# Reshaping a nanobody against a fish pyrin domain

The starting design was a nanobody (VHH) modelled against a largely helical face of a pyrin domain-containing protein from Perciformes. It met the target with its framework as well as its CDR loops.

Target sequence, possibly one domain of the protein: MSLKLLEAKWKPALSSILEELTEAEFRMMLFNLFKIPQGVKDGKAREYIPDLIVQYYGTEGSIFEIDKIMKNIPRNDAAVQEPLRPFVEKLKKQRQGKKGLKS

Starting nanobody: EVQLQASGGGLVQPGGSLRLSCAASGITVSNYYMSWYRQAPGKQREVVATINTDGNTVYQDSVEGRFTISRDMAKNTVYLQMNSLKPEDTAVYFCNARSIDDIYIEYWGQGTQVTVSS

Structure prediction before any mutation:
């Protein structure tokens, strides 16, 4: 799967994940997105946040970071984890299959 | 070798205060996103407070106004001042460092127990 195709599938999935968050959970997510300056986050409607996340983290970095954040809020329920799972599993297979290393 | 040594936990009554310390070696705390996490029995670990490389801080809603994260550059140490403690703050607290250059690089300290009980 090309990087462009992965990104095209990721952004809609990310949008779906963010829509499941309560206001408090969404705020916690934004709080943990350290690479995005606070001024850039302020005033953005939720619908623009997926693009912003990918812009600052890249496709693979954003998958990793969102997975980490959802665990830490936490949001481990199916509504968040099912759309996230295919992308997280792809990254894990790429890393674990090469080295068998556990982070 | 990177080490984060957390200390300062204990037993305290509601309304009391504690100061946690995270002494770092092998990294310079001002070059990392330094965080405190906590994990209560039967719950998932959650982020409590973070101080980023420029000194800006952010807090979980439930602790904002009561907890203060800070750092001492000369001692290479991060602190969590916890005031107005409540029973729901009872948890093991962990110090965490994340690299500004590589989001995949992360270090964890050992936990320190905080117990708030009447």
């Amino acid at each position: 799967m090309s990087l462009k195709l992965l990104e095209a599938k990721w952004k809609p999935a990310l949008s779906s994940i963010l829509e499941e968050l309560t206001e408090a959970e969404f705020r916690m997510m934004l709080f943990n997105l350290f690479k995005i300056p606070q001024g850039v986050k302020d005033g953005k409607a939720r619908e623009y946040i997926p693009d912003l996340i990918v812009q600052y983290y890249g496709t693979e970095g954003s998958i990793f970071e969102i997975d980490k954040i959802m665990k830490n809020i936490p949001r481990n329920d199916a509504a968040v984890q099912e759309p996230l799972r295919p992308f997280v599993e792809k990254l894990k297979k790429q890393r674990q299959g090469k080295k068998g290393l556990k982070s | 070798e990177v080490q984060l040594q957390a200390s300062g936990g204990g037993l305290v009554q509601p309304g009391g205060s504690l100061r946690l310390s995270c002494a770092a070696s092998g990294i310079t705390v001002s070059n990392y996103y330094m965080s405190w996490y906590r994990q209560a029995p039967g719950k998932q670990r959650e982020v409590v407070a973070t101080i980023n490389t420029d000194g800006n801080t952010v807090y979980q809603d439930s602790v904002e106004g009561r907890f203060t994260i800070s750092r001492d550059m000369a001692k290479n140490t991060v602190y969590l001042q916890m005031n107005s403690l409540k029973p729901e703050d009872t948890a093991v607290y962990f110090c965490n460092a994340r690299s500004i250059d590589d989001i995949y690089i992360e270090y964890w300290g050992q936990g320190t127990q905080v117990t708030v009980s009447s």

All structures and changes in binding were predicted by computation, and none was checked by measurement. Residues are numbered sequentially along each chain, without an antibody numbering scheme.

In CDR1, Tyr33 lay against the target's Phe34, while Thr50 and Val58 of CDR2 covered target Phe31. In CDR3, Arg98 and Glu106 formed salt bridges with the target's Glu65 and Lys68, respectively. Nearby, Ile103 rested on target Tyr57, Gly61 and Phe64, and Tyr104 reached target Phe64 and Arg95. From the framework, Tyr37 hydrogen-bonded to target Asn72 and Gln44 to target Asn76, Val47 touched target Met28, and Asp61 paired with target Arg27.

Each variant was made from, and compared with, the best design so far, called the current lead.

## The charged residues of CDR3

The first variant carried Arg98Gln, and computed binding went down sharply. The arginine had paired with target Glu65 and leaned against target Lys68. Glutamine is shorter and neutral, so it cannot make that salt bridge, and the variant could not be placed reliably on the target.

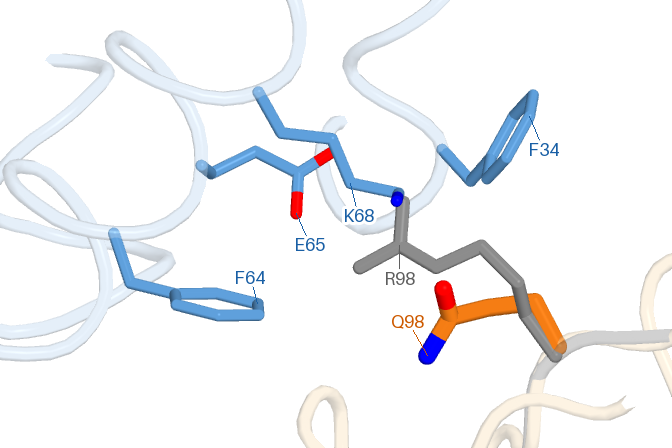
Arg98Gln overlaid on the earlier pose, with the old side chain in gray, the new one in orange, and target Phe34, Phe64, Glu65 and Lys68 in blue. The close-ups each come from a single predicted structure, whose polar contacts are dashed; the text counts only contacts that most of the models share.

With Glu106Arg, computed binding also fell steeply. The glutamate had offered a negative charge to target Lys68, and reversing that charge probably turned attraction into repulsion. No dependable pose emerged, and the starting design remained the current lead.

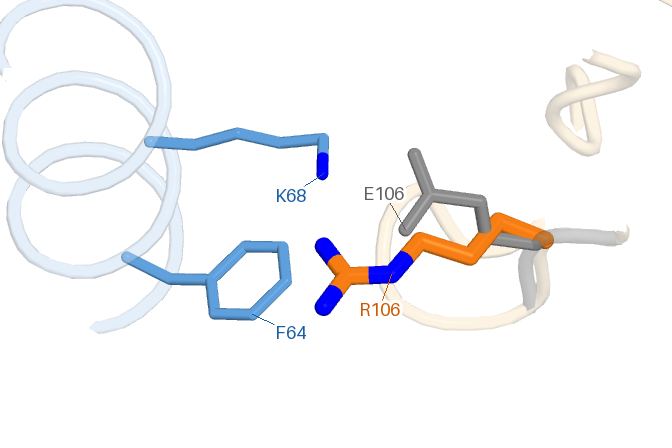
Glu106Arg overlaid on the earlier pose, beside target Phe64 and Lys68.

## Around the target's Phe31 and Phe34

Tyr33Asn/Tyr59Met raised computed binding and became the current lead. Asn33 still lay against target Phe34, as the tyrosine had. Met59 grazed target Met28, where Tyr59 had made no lasting contact, and the binder's Thr50 gained a hydrogen bond to target Asn32. Because the edits arrived together, neither can be credited alone.

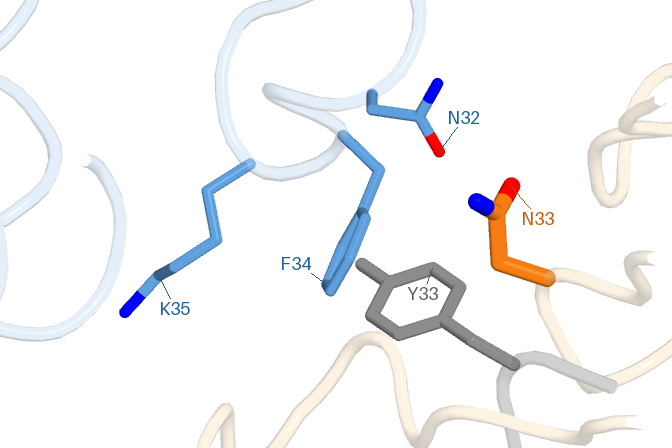
Tyr33Asn with target Asn32, Phe34 and Lys35.

Computed binding went up again with Ile100Lys in CDR3, and the edit was kept. Both side chains rested on target Phe34, which lysine can do through the hydrocarbon part of its chain. The binder's Thr50 now touched that ring too, although so small a change does not clearly explain the gain.

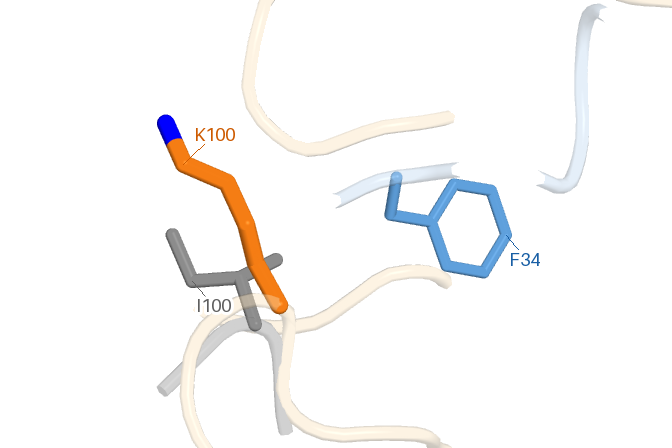
Ile100Lys next to target Phe34.

Next came Thr50Val, which increased computed binding and joined the current lead. Valine has nearly the shape of threonine, with a methyl in place of the hydroxyl, and it kept the contacts with target Phe31 and Phe34. A wholly nonpolar side chain probably suited these rings better, even though the binder's Lys100 lost its hold on Phe34.

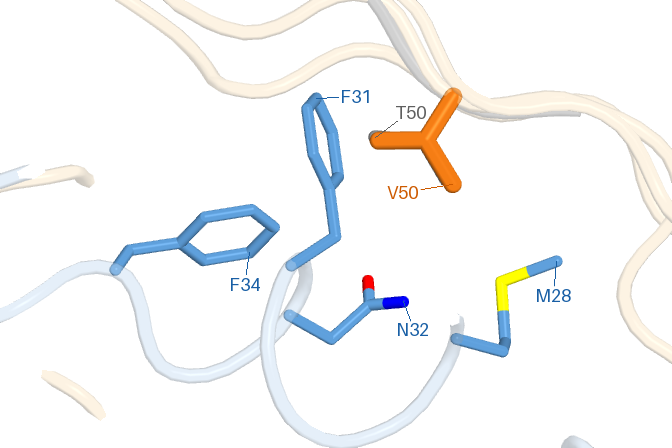
Thr50Val among target Met28, Phe31, Asn32 and Phe34.

## CDR3 beside the target's Phe64

Tyr104Val sent computed binding far down. The tyrosine had lain against target Phe64 and hydrogen-bonded to target Arg95. Valine has neither its reach nor its hydroxyl, a plausible reason why the variant found no convincing pose.

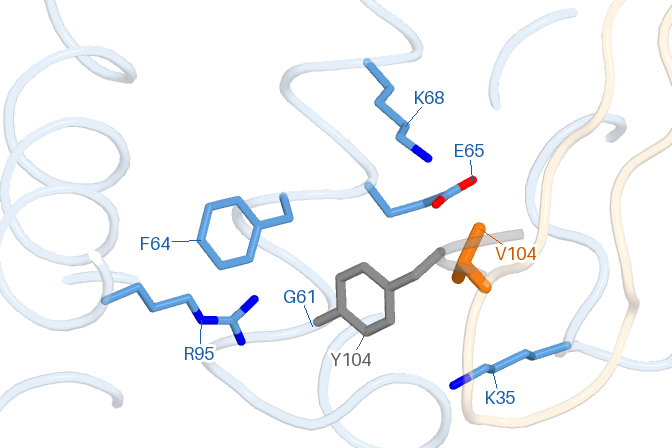
Tyr104Val with nearby target residues, including Phe64 and Arg95.

Tyr104Ser likewise caused a large drop in computed binding. Serine made no persistent contact, and the neighbouring Ile103 came away from target Gly61 and Phe64. The binder's Lys100 returned to target Phe34 without making up the loss. Together, these variants suggest that the tyrosine ring both covered Phe64 and helped seat the loop, and Tyr104 stayed.

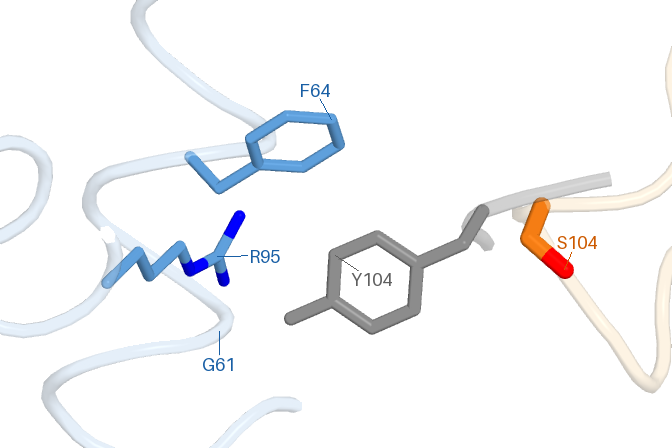
Tyr104Ser with target Gly61, Phe64 and Arg95.

## CDR2 and CDR3 on either side of the target's Phe34

Computed binding went down with Val50Gln. Glutamine stayed on target Phe31 and added a hydrogen bond to target Asn32, but gave up valine's contact with Phe34. The binder's Val47 also lost its packing on target Asn72, as did its Asn56 on target Phe31. The new hydrogen bond apparently did not repay the poorer fit, so valine was retained.

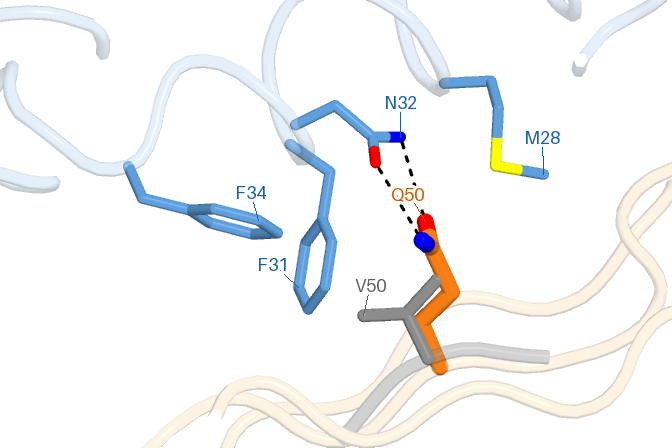
Val50Gln among target Met28, Phe31, Asn32 and Phe34.

The paired edits Asn52Ala/Arg98Lys lowered computed binding greatly. In the current lead, Asn52 touched target Phe31, while Arg98 bridged to target Glu65 and lay against Phe34 and Lys68. The variant had no trustworthy pose, and this comparison alone could not separate the edits.

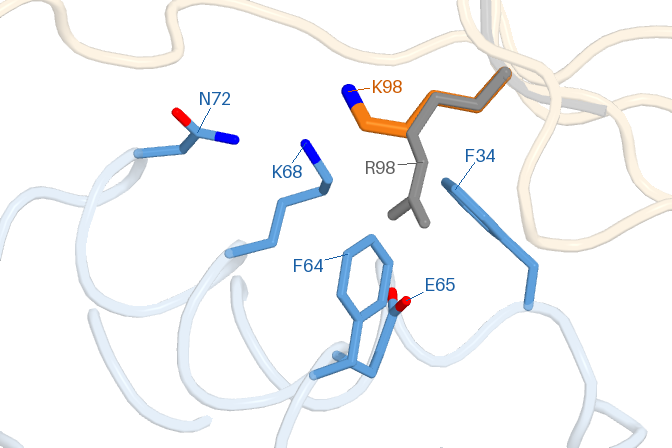
Arg98Lys overlaid on the earlier pose, near target Phe34, Phe64, Glu65, Lys68 and Asn72.

Arg98Lys followed by itself, and computed binding again went down sharply. This edit was therefore enough to unsettle the modelled complex, even though it kept the positive charge. Arginine's longer reach and flat guanidinium group, which can donate hydrogen bonds to both oxygens of a carboxylate, probably matched target Glu65 in a way lysine could not.

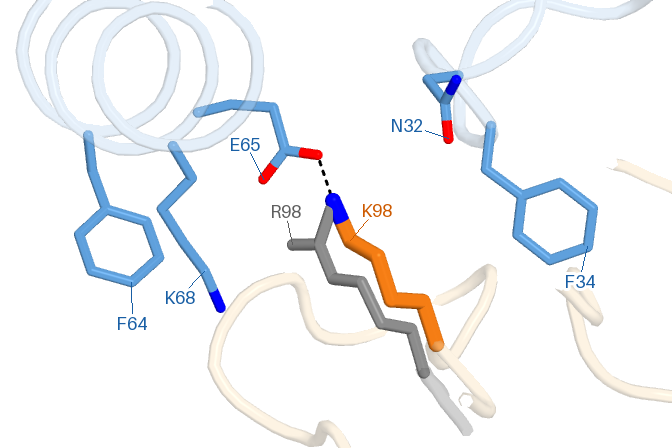
Arg98Lys with target Asn32, Phe34, Phe64, Glu65 and Lys68.

## Along the target's helices, from Arg27 to Lys68

With Val58Ile in CDR2, computed binding went up, giving a new current lead. Valine had covered target Met28 and Phe31. Isoleucine, larger by one carbon, kept those contacts and also reached target Arg27, which suggests that it filled spare room along the helix.

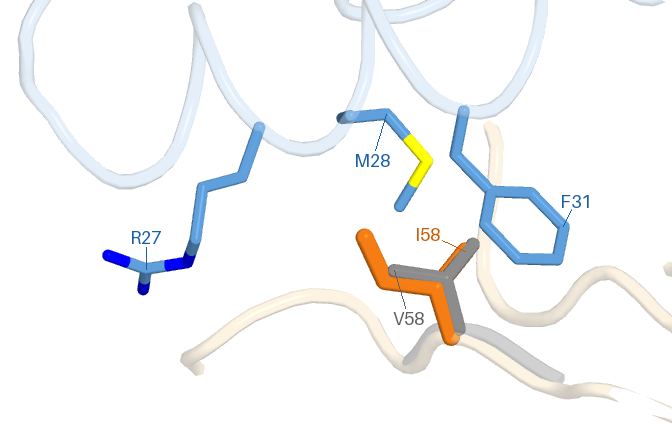
Val58Ile against target Arg27, Met28 and Phe31.

Thr53Asn/Arg98Gln brought computed binding far below that of the current lead. Thr53 had no regular partner on the target, whereas Arg98 held the salt bridge to target Glu65, and the variant could not be positioned with confidence. The earlier result for Arg98Gln makes it the likelier cause, though Thr53Asn was never tried alone.

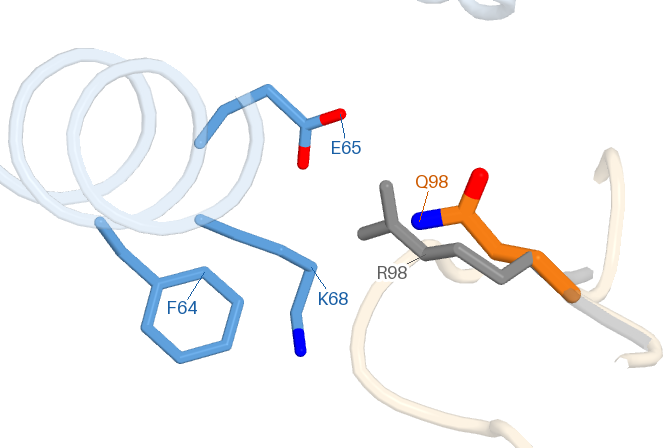
Arg98Gln overlaid on the earlier pose, beside target Phe64, Glu65 and Lys68.

Computed binding dropped heavily with Ile58Tyr. The tyrosine still touched target Met28 and Phe31 but lost isoleucine's contact with Arg27. Its long, rigid side chain may have been too bulky to settle against the helix.

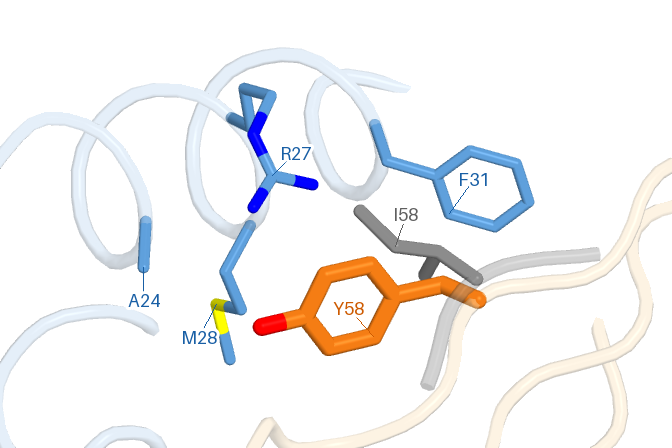
Ile58Tyr with target Ala24, Arg27, Met28 and Phe31.

Ile58Trp also took computed binding a long way down. Like tyrosine, tryptophan kept target Met28 and Phe31 and lost Arg27, consistent with a size limit here. Elsewhere, the binder's Tyr104 regained its packing and hydrogen bond with target Arg95, which had lapsed in the current lead, but this did not rescue the variant.

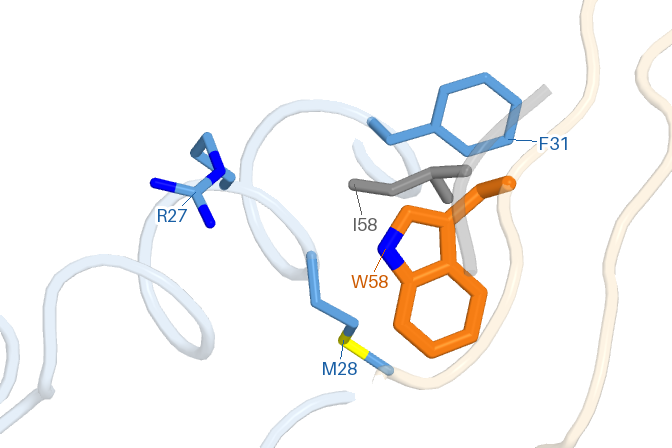
Ile58Trp with target Arg27, Met28 and Phe31.

## The basic side chains of CDR3

Lys100Arg left computed binding about the same, so lysine stayed. Either side chain only brushed target Phe34 and Lys35, which may be why they were interchangeable. The hydrogen bond from the binder's Tyr104 to target Arg95 reappeared here too, without evident benefit.

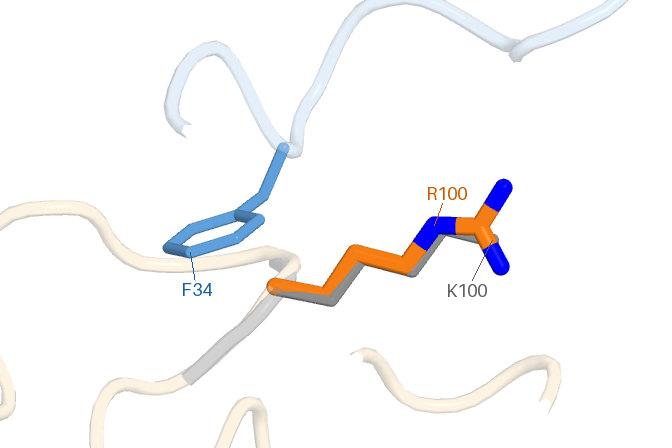
Lys100Arg near target Phe34.

When Arg98Lys was tried on the current lead, now carrying Ile58, computed binding fell steeply once more. Arginine had still been paired with target Glu65 and resting on Lys68, and the lysine variant again lacked a reliable pose. Exchanging one basic residue for the other thus mattered little at loosely engaged position 100 and a great deal at this salt bridge.

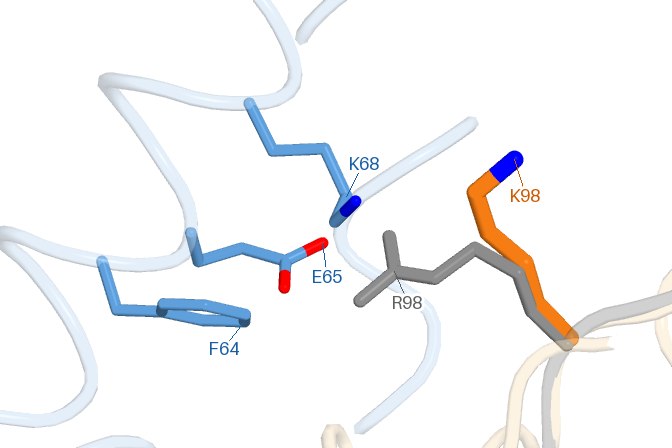
Arg98Lys overlaid on the earlier pose, with target Phe64, Glu65 and Lys68.

## The face and edges of CDR2

Asn52Glu produced a large fall in computed binding. The asparagine had by now come to lie against both Phe31 and Phe34 of the target. A longer, charged side chain would probably be costly to bury beside those rings, but there was no dependable pose to confirm this.

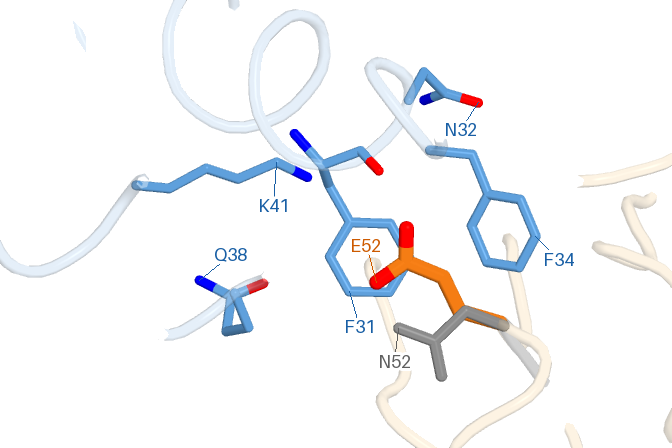
Asn52Glu overlaid on the earlier pose, near target Phe31, Asn32, Phe34, Gln38 and Lys41.

Computed binding held roughly level with Thr53Ile/Met59Leu, and neither edit was carried forward. Position 53 made no sustained contact before or after, and leucine skimmed target Met28 just as methionine had. Nonpolar surface seemingly offered little where it was not pressed against the target.

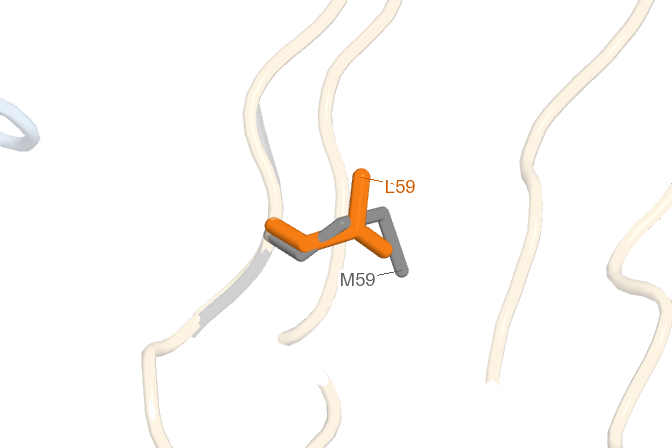
Met59Leu, with no target residue close enough to be drawn.

With Ile58His, computed binding was essentially unchanged, and isoleucine stayed. Histidine preserved the contacts with target Arg27, Met28 and Phe31. It is aromatic and fairly polar, yet smaller than tyrosine or tryptophan, so size and fit appeared to matter more here than a purely hydrocarbon side chain.

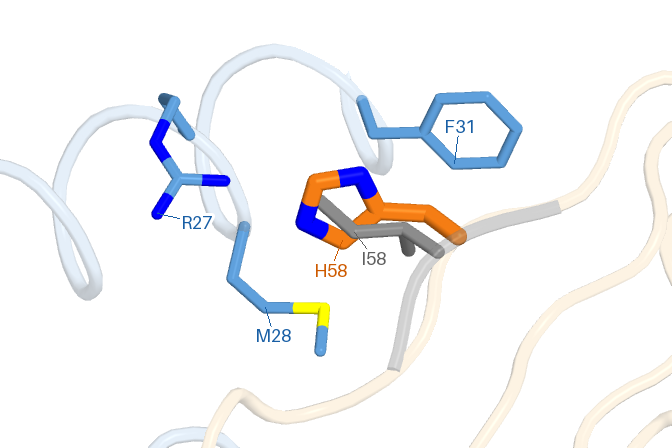
Ile58His against target Arg27, Met28 and Phe31.

## The whole interface

The best design overall carried Tyr33Asn/Thr50Val/Val58Ile/Tyr59Met/Ile100Lys. Its computed binding was far above that of the starting design, and its interface was predicted with confidence.

Final nanobody: EVQLQASGGGLVQPGGSLRLSCAASGITVSNYNMSWYRQAPGKQREVVAVINTDGNTIMQDSVEGRFTISRDMAKNTVYLQMNSLKPEDTAVYFCNARSKDDIYIEYWGQGTQVTVSS

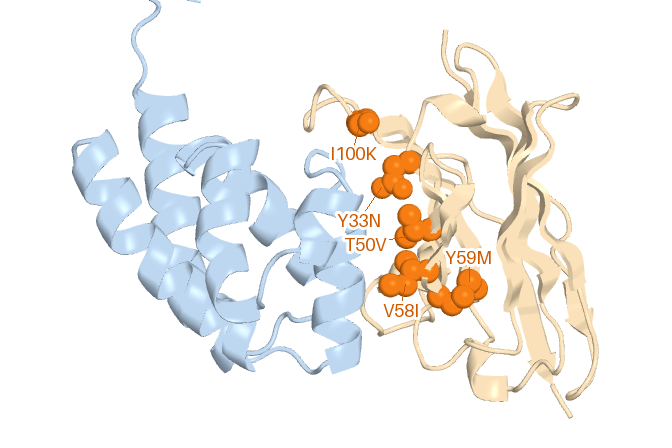
The final complex, with the target in pale blue, the binder in pale orange, and side chains that differ from the start as orange spheres.

Against this target, the predictions favor a CDR3 that complements the helix bearing Phe64, Glu65 and Lys68. That means arginine at binder position 98, glutamate at 106 and tyrosine at 104, with Ile103 packed alongside. The framework contacts with target Arg27, Met28, Asn72 and Asn76 were present in both the starting and final designs, but no edit tested their importance.

Around the target's Met28, Phe31 and Phe34, the predictions favor modestly sized side chains that fit closely: nonpolar valine at binder position 50, neutral asparagine at 52, and isoleucine or histidine at 58, where either also reaches target Arg27. Lysine and arginine serve about equally at 100, while Asn33 and Met59 are supported only as a pair.

The edits to avoid, by the same predictions, are glutamine or even lysine at 98, a reversed charge at 106, small side chains at 104, glutamate at 52 and large rings at 58. They also disfavor glutamine at 50, where a hydrogen bond came at the expense of packing.